A methionine on one of the target's helices lies against both the loops and the framework of the starting nanobody. The target is an SCP2 domain-containing protein from Nitrospirota, and the sequence shown may be a single domain of it. All structures here are predicted, and effects on binding are computed from their interfaces rather than measured.

Target sequence: MHRRRYGSRATMTPPALKAFFQALPRALDRDAAEDLDAVYQFDLSGPQGGQYVVKIQDGACVVEEGRHPDPHVTLAMAGEDCMKVLNGQLSGPSVLMSGRLRITGDIGLAMQLKALFPTLT

Starting nanobody: QVQLVESGGGMVQPGGSLRLSCAASGFTSSDSLMSWVRRAPGKGPEWVSTILERKGITDYADSVKGRFTISRDNAKNTLYLQMNSLKPEDTALYYCAKVVIVDGETRTYWGQGTQVTVSS

Modelled complex:
């Protein structure tokens, strides 16, 4: 009796965000990722959001939905703001400076994301 | 009691140079980054450059790459922005910002800004 609600809730996840994270492994700059061992947690709030784990190890990128027990860095923002960053309406640094992006853990790793995924900026 | 104070703004002709300073005081030593953000007349804030204080990693907006250099003097707790080859489009109020982690969360502090005007 509840399958329609679960299916509706699941299909309401924005395809652009899920598709963006699913594309990250193919967008990785392997030279920038050399010798990097990092776990990024993305916590995207609101009805357009979701949780994503991006693991970088041995020049490779693996993306999973959900929550990692011990990430090196966590980036938290509204899913809507994340979409604006991806659409070029906001920059990553501007959302950090305005308090729309909260970073927990290693800020240096968060700053490296631009270099790791240059084709998606 | 934390404080950021910008200085070094002024009027300059196109092609000229200026160095902005941002003196930081009252901050405890921790992982942090510092940034320059500018606001041109009639426009919203535009990120200019960031430096990661402990690692010295820097980044720049495309519009300023090759012309602006961010740096930091750790002994003086002062952030700098060297601006060369200035253009009229660089006219703006330039703010210093510092992001620190307090109890596991980021917190952003802002200065009052210093005016840069580039005109003939």
């Amino acid at each position: 009796m509840h399958r329609r609600r679960y299916g509706s809730r699941a299909t309401m996840t924005p395809p652009a965000l899920k598709a963006f994270f699913q594309a990250l492994p193919r967008a990785l700059d392997r030279d920038a990722a050399e010798d990097l061992d990092a776990v990024y947690q993305f916590d995207l709030s609101g009805p357009q959001g979701g949780q994503y784990v991006v693991k970088i190890q041995d020049g490779a990128c693996v993306v999973e939905e959900g929550r990692h027990p011990d990430p090196h860095v966590t980036l938290a923002m509204a899913g809507e703001d994340c979409m604006k960053v991806l659409n070029g309406q906001l920059s990553g640094p501007s959302v950090l400076m305005s308090g729309r992006l909260r970073i927990t853990g290693d800020i240096g790793l968060a700053m490296q994301l631009k270099a790791l995924f240059p084709t998606l900026t | 009691q934390v404080q950021l104070v910008e200085s070094g703004g002024g009027m300059v002709q196109p092609g000229g140079s200026l160095r902005l300073s941002c003196a930081a005081s009252g901050f405890t030593s921790s992982d942090s980054l510092m940034s320059w953000v500018r606001r041109a007349p009639g426009k919203g804030p535009e990120w200019v450059s960031t430096i990661l204080e402990r690692k010295g990693i820097t980044d720049y907006a495309d519009s300023v790459k090759g012309r602006f250099t961010i740096s930091r003097d750790n002994a003086k707790n002062t952030l700098y922005l060297q601006m060369n080859s200035l253009k009229p489009e660089d006219t703006a109020l330039y703010y210093c910002a510092k992001v620190v982690i307090v109890d596991g969360e980021t917190r952003t502090y802002w200065g009052q800004g210093t005016q840069v005007t580039v005109s003939s």

Residues are numbered sequentially along each chain, not by an antibody scheme. Every replacement is in the binder, and each variant is made from and compared with the best design so far.

## G104L

What happens when leucine replaces Gly104 in CDR3?

The result is a predicted loss. Glycine only grazes target Ile103 and Thr104, and with leucine the complex cannot be modelled confidently. The loop may need glycine's flexibility or small size, but no reliable contacts confirm this.

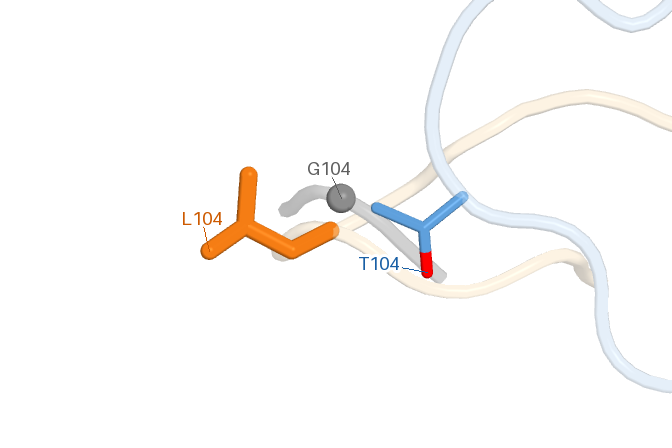
G104L beside target Thr104, with the old side chain in gray, the new one in orange and the target in blue. Dashes in these pictures mark polar contacts in a single prediction; the discussion ignores those that don't recur across predictions.

## L52V

Does shortening Leu52 in CDR2 to valine matter?

Predicted binding is about the same, so leucine stays. Leucine rests against target Gly108 and Met111, while valine reaches only Met111. Leucine's contact with Gly108 therefore seems to add little.

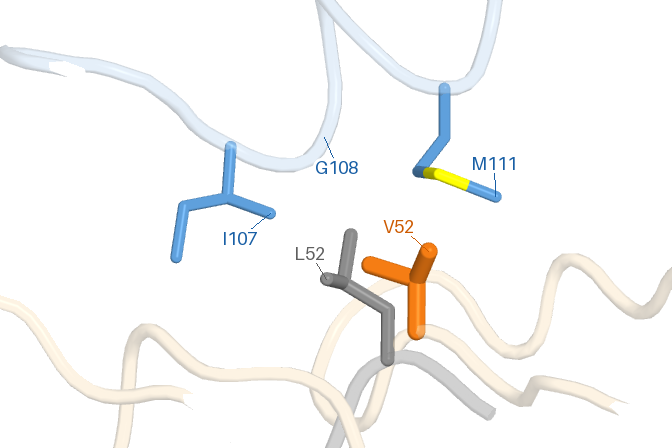
L52V with target Ile107, Gly108 and Met111.

## A97L

How does the design respond to leucine in place of Ala97, at the base of CDR3?

It suffers a predicted loss. Alanine just brushes target Met97, and the leucine variant has no dependable placement on the target. One possibility is that this spot lacks room for a larger side chain.

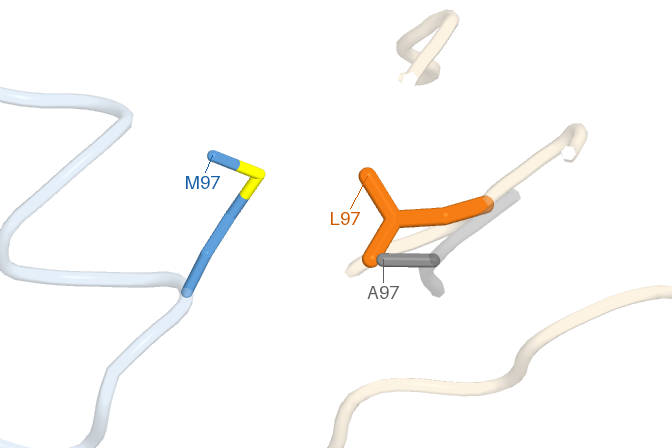
A97L next to target Met97.

## D31N

What follows from turning Asp31 in CDR1 into asparagine?

A predicted gain follows, and D31N is carried forward. Aspartate has no lasting contact with the target, whereas asparagine hydrogen-bonds to the backbone of target Gly105 and Ile107. An amide can donate hydrogen bonds that a carboxylate cannot, which probably outweighs the packing lost between binder Thr106 and target Ile103.

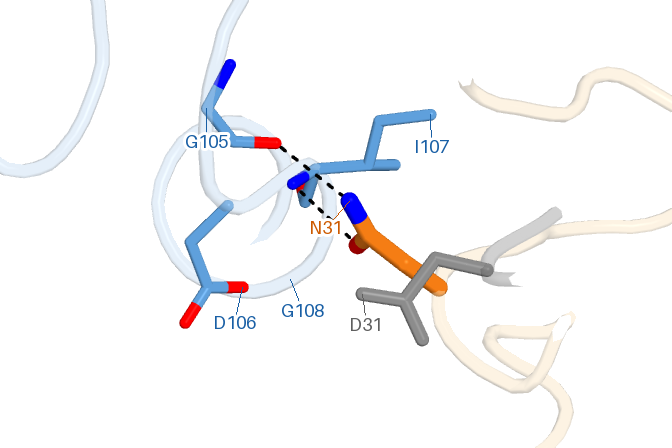
D31N with target Gly105, Asp106, Ile107 and Gly108.

## L52E

How does glutamate compare with leucine at binder position 52?

It brings a large predicted gain and joins Asn31 in the best design so far. Both side chains lie against target Gly108 and Met111, so the local contacts do not explain the difference. Elsewhere, new packing appears between binder Asn31 and target Ile107, binder Asp59 and target Lys114, and binder Thr108 and target Met97. The nanobody as a whole may be seated better.

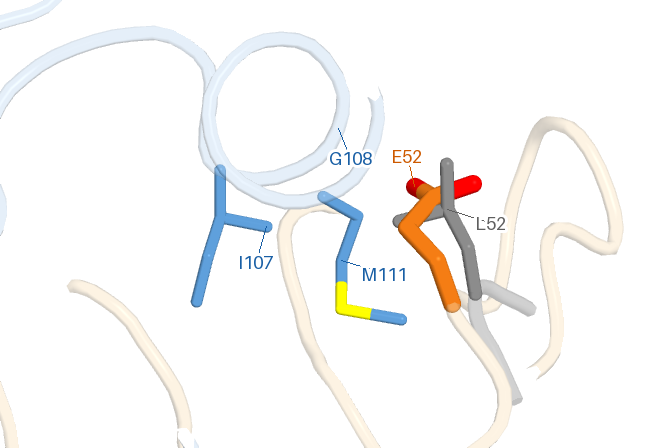
L52E with target Ile107, Gly108 and Met111.

## I57S

What is the effect of serine in place of Ile57 in CDR2?

This variant shows a predicted loss. Isoleucine leans on target Met111 and Gln112, but serine scarcely reaches Met111, and binder Trp47 loses contact with target Ser91. A small polar side chain probably leaves this part of the helix poorly covered.

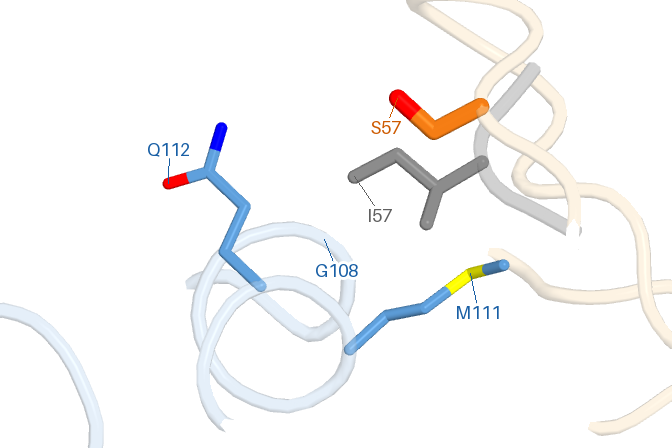
I57S with target Gly108, Met111 and Gln112.

## T106E

What does glutamate do in place of Thr106 in CDR3?

It gives a predicted gain and is kept alongside Asn31 and Glu52. Threonine sits against target Arg102 and Ile103. Glutamate retains the Arg102 contact and hydrogen-bonds to the Ile103 backbone. Its negative charge may suit the neighboring arginine, although no salt bridge is modelled.

The wider interface shifts too, which may contribute. Binder Leu33, Trp47 and Thr50 pick up target Leu96, Ser94 and Pro93, respectively, while binder Asp59, Val99 and Thr108 give up packing against target Lys114, Leu96 and Met97.

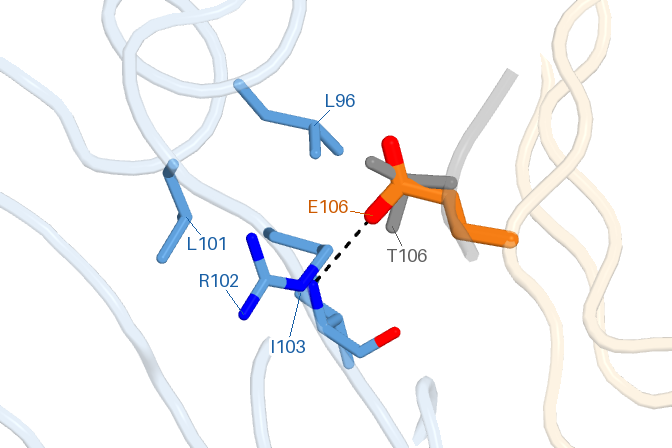
T106E with target Leu96, Leu101, Arg102 and Ile103.

## I101L

Does it matter if Ile101 in CDR3 becomes its isomer, leucine?

It does, with a predicted loss. Isoleucine contacts target Ile107, and leucine also reaches target Ile103, Thr104 and Gly105. The broader contact does not account for the outcome. Isoleucine's branching near the backbone may help shape the loop.

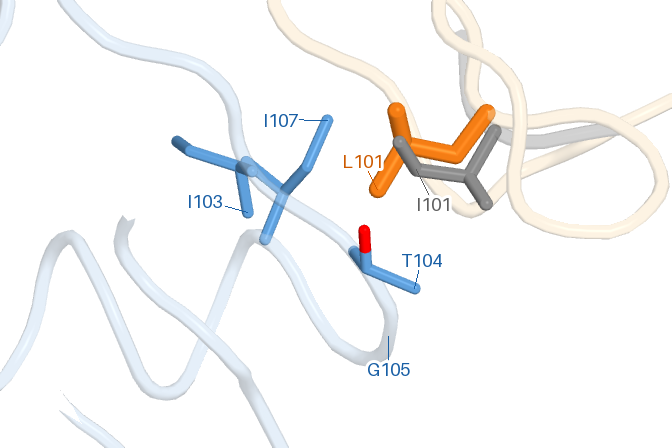
I101L with target Ile103, Thr104, Gly105 and Ile107.

## N31D

With Glu52 and Glu106 now in the binder, what happens if Asn31 returns to aspartate?

The predicted loss is large. The hydrogen bonds to the backbone of target Gly105 and Ile107 disappear, and the carboxylate sits near target Asp106, where like charges probably repel. Binder Glu52 also loses touch with target Ile107, and binder Asp59 with target Pro93. The exchange favors the neutral amide in both directions.

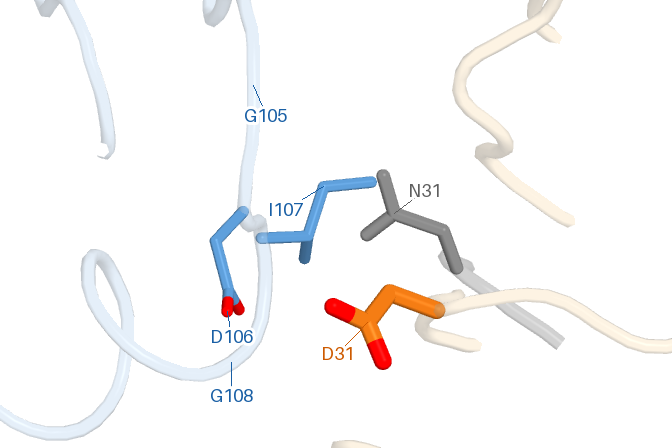
N31D with target Gly105, Asp106, Ile107 and Gly108.

## L33A

How does the design fare with alanine in place of Leu33 in CDR1?

It takes a predicted loss. Leucine spans target Leu96, Ile107 and Met111, while alanine makes only a glancing contact with Ile107. Binder Trp47 also parts from target Met97. The shorter side chain likely leaves a gap over this hydrophobic patch.

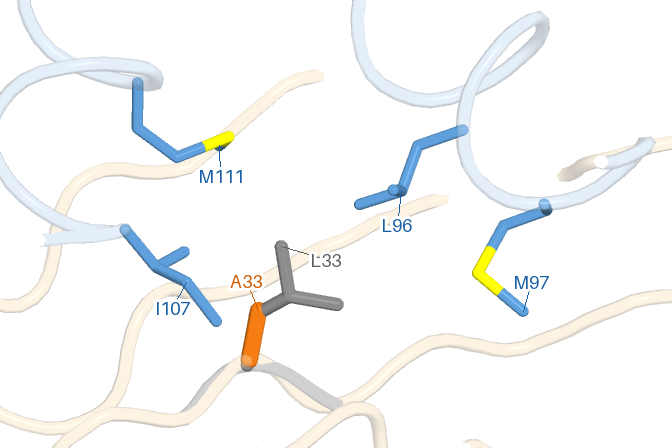
L33A with target Leu96, Met97, Ile107 and Met111.

## I101V

What comes of replacing binder Ile101 with valine?

The prediction hardly moves, and isoleucine remains. Valine keeps the contact with target Ile107 and adds target Thr104, while binder Lys55 meets target Gly108. Valine and isoleucine both branch at the beta carbon and leucine does not, suggesting that shape matters more than size here.

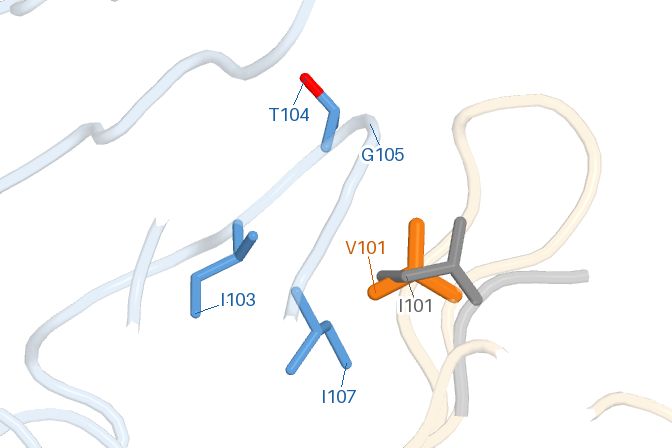
I101V with target Ile103, Thr104, Gly105 and Ile107.

## I57L

How does leucine perform in place of binder Ile57?

Predicted binding holds level, so the replacement is not adopted. Leucine covers target Met111 and Gln112 as isoleucine does. Taken with the serine variant, this suggests a need for hydrophobic bulk with some freedom of shape.

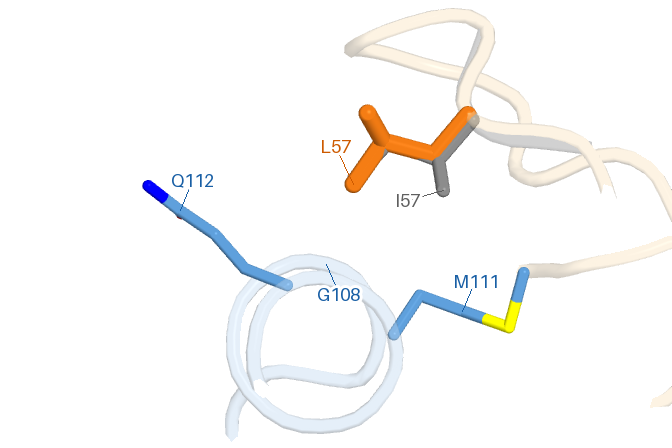
I57L with target Gly108, Met111 and Gln112.

## T50Y

What happens when Thr50 in CDR2 becomes tyrosine?

A predicted loss results. Either residue contacts target Pro93 and Met111. With tyrosine, binder Lys55 gains target Gly108, but binder Leu33 loses target Leu96, and binder Trp47 loses target Ser91 and Ser94. The bulky ring may push its neighbors away from the surface.

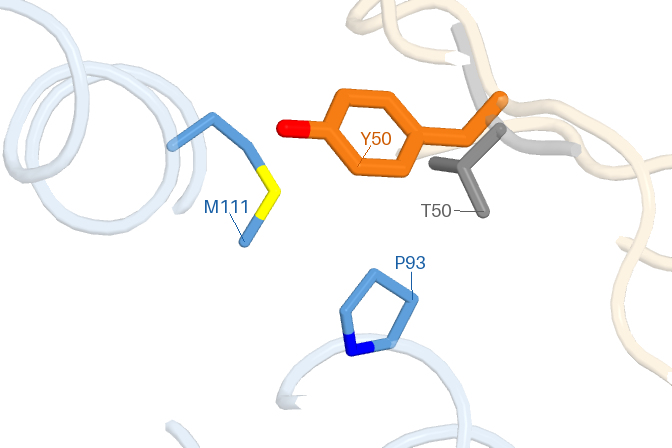
T50Y with target Pro93 and Met111.

## E52R

What does arginine do in place of binder Glu52?

It causes a large predicted loss. Glutamate nestles against target Ile107, Gly108 and Met111, whereas the arginine variant yields no trustworthy arrangement of the complex. Positive charge, extra length or both may be responsible. A charge preference would fit the order at this position, with glutamate ahead of neutral leucine and valine, but it remains an inference.

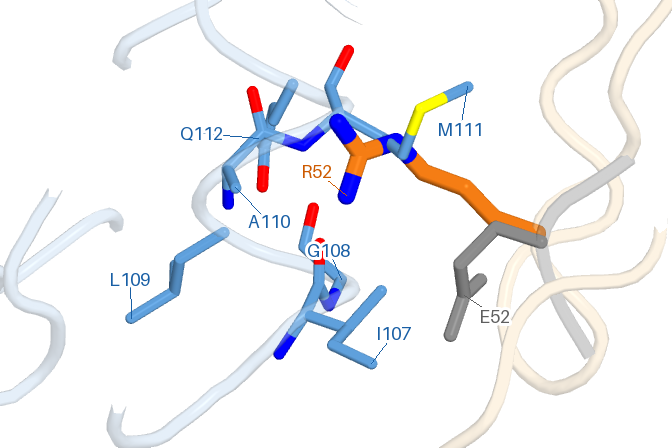
E52R laid onto the earlier design's pose, with target residues Ile107 through Gln112.

## K55R

Does exchanging Lys55 in CDR2 for arginine make a difference?

There is no clear predicted gain or loss, and lysine stays. Lysine hydrogen-bonds to target Gln112. Arginine instead forms a salt bridge with target Asp106 and lies along target Gly108 and Leu109. However, binder Arg54 loses its own bridge to Asp106, so one arginine seems merely to stand in for another. Binder Val99 gains contact with target Ile107 as binder Glu52 loses it, and binder Trp47 leaves target Met97.

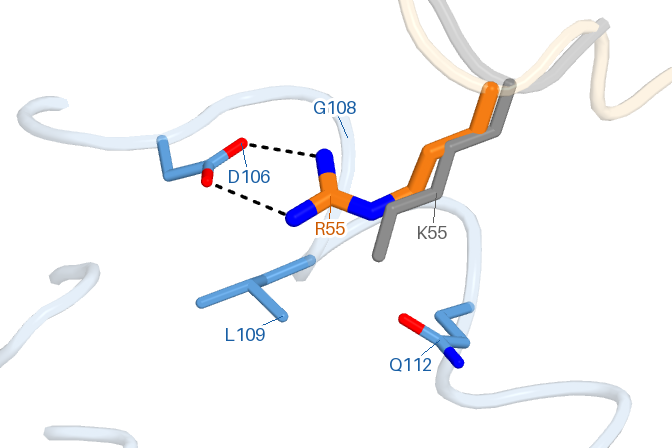
K55R with target Asp106, Gly108, Leu109 and Gln112.

## K55M

What if binder Lys55 becomes methionine?

Predicted binding is essentially unchanged, and lysine is retained. The hydrogen bond to target Gln112 gives way to packing against target Gly108, and binder Asp59 loses contact with target Pro93. Neither that hydrogen bond nor the positive charge appears essential.

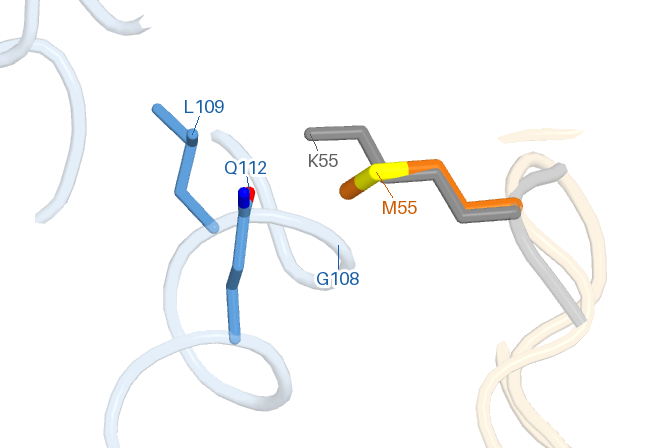
K55M with target Gly108, Leu109 and Gln112.

## What the predictions favor

The best design overall carries D31N + L52E + T106E. It shows a large predicted gain over the start, and its interface is modelled with confidence.

Final nanobody: QVQLVESGGGMVQPGGSLRLSCAASGFTSSNSLMSWVRRAPGKGPEWVSTIEERKGITDYADSVKGRFTISRDNAKNTLYLQMNSLKPEDTALYYCAKVVIVDGEERTYWGQGTQVTVSS

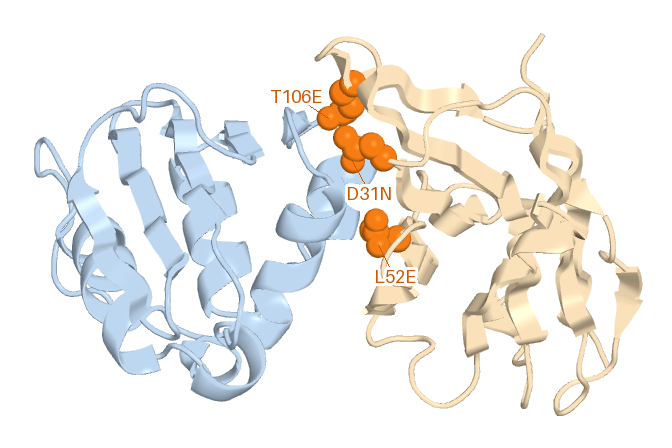
The final complex, with the target in pale blue, the binder in pale orange and the side chains that differ from the start as orange spheres.

The predictions favor a binder that covers the hydrophobic surface formed by target Pro93, Leu96, Met97, Ile107 and Met111. On the binder, that means leucine at 33, a compact threonine at 50, isoleucine or leucine at 57, and a beta-branched isoleucine or valine at 101. Binder Ser35, Val37, Trp47, Val99 and Trp110 surround target Met97, and binder Arg54 and Asp59 form salt bridges with target Asp106 and Lys114, though no variant tests these positions.

Around that core, the preferred binder residues are polar: a neutral asparagine at 31 to bond with the target backbone, glutamate at 52 against the helix bearing target Met111, and glutamate at 106 beside target Arg102. Binder position 55 is tolerant, accepting lysine, arginine or methionine.

The replacements to avoid, by these predictions, are aspartate at 31 near target Asp106, arginine at 52, small side chains at 33 and 57, leucine at 101, and added bulk at 50, 97 or 104.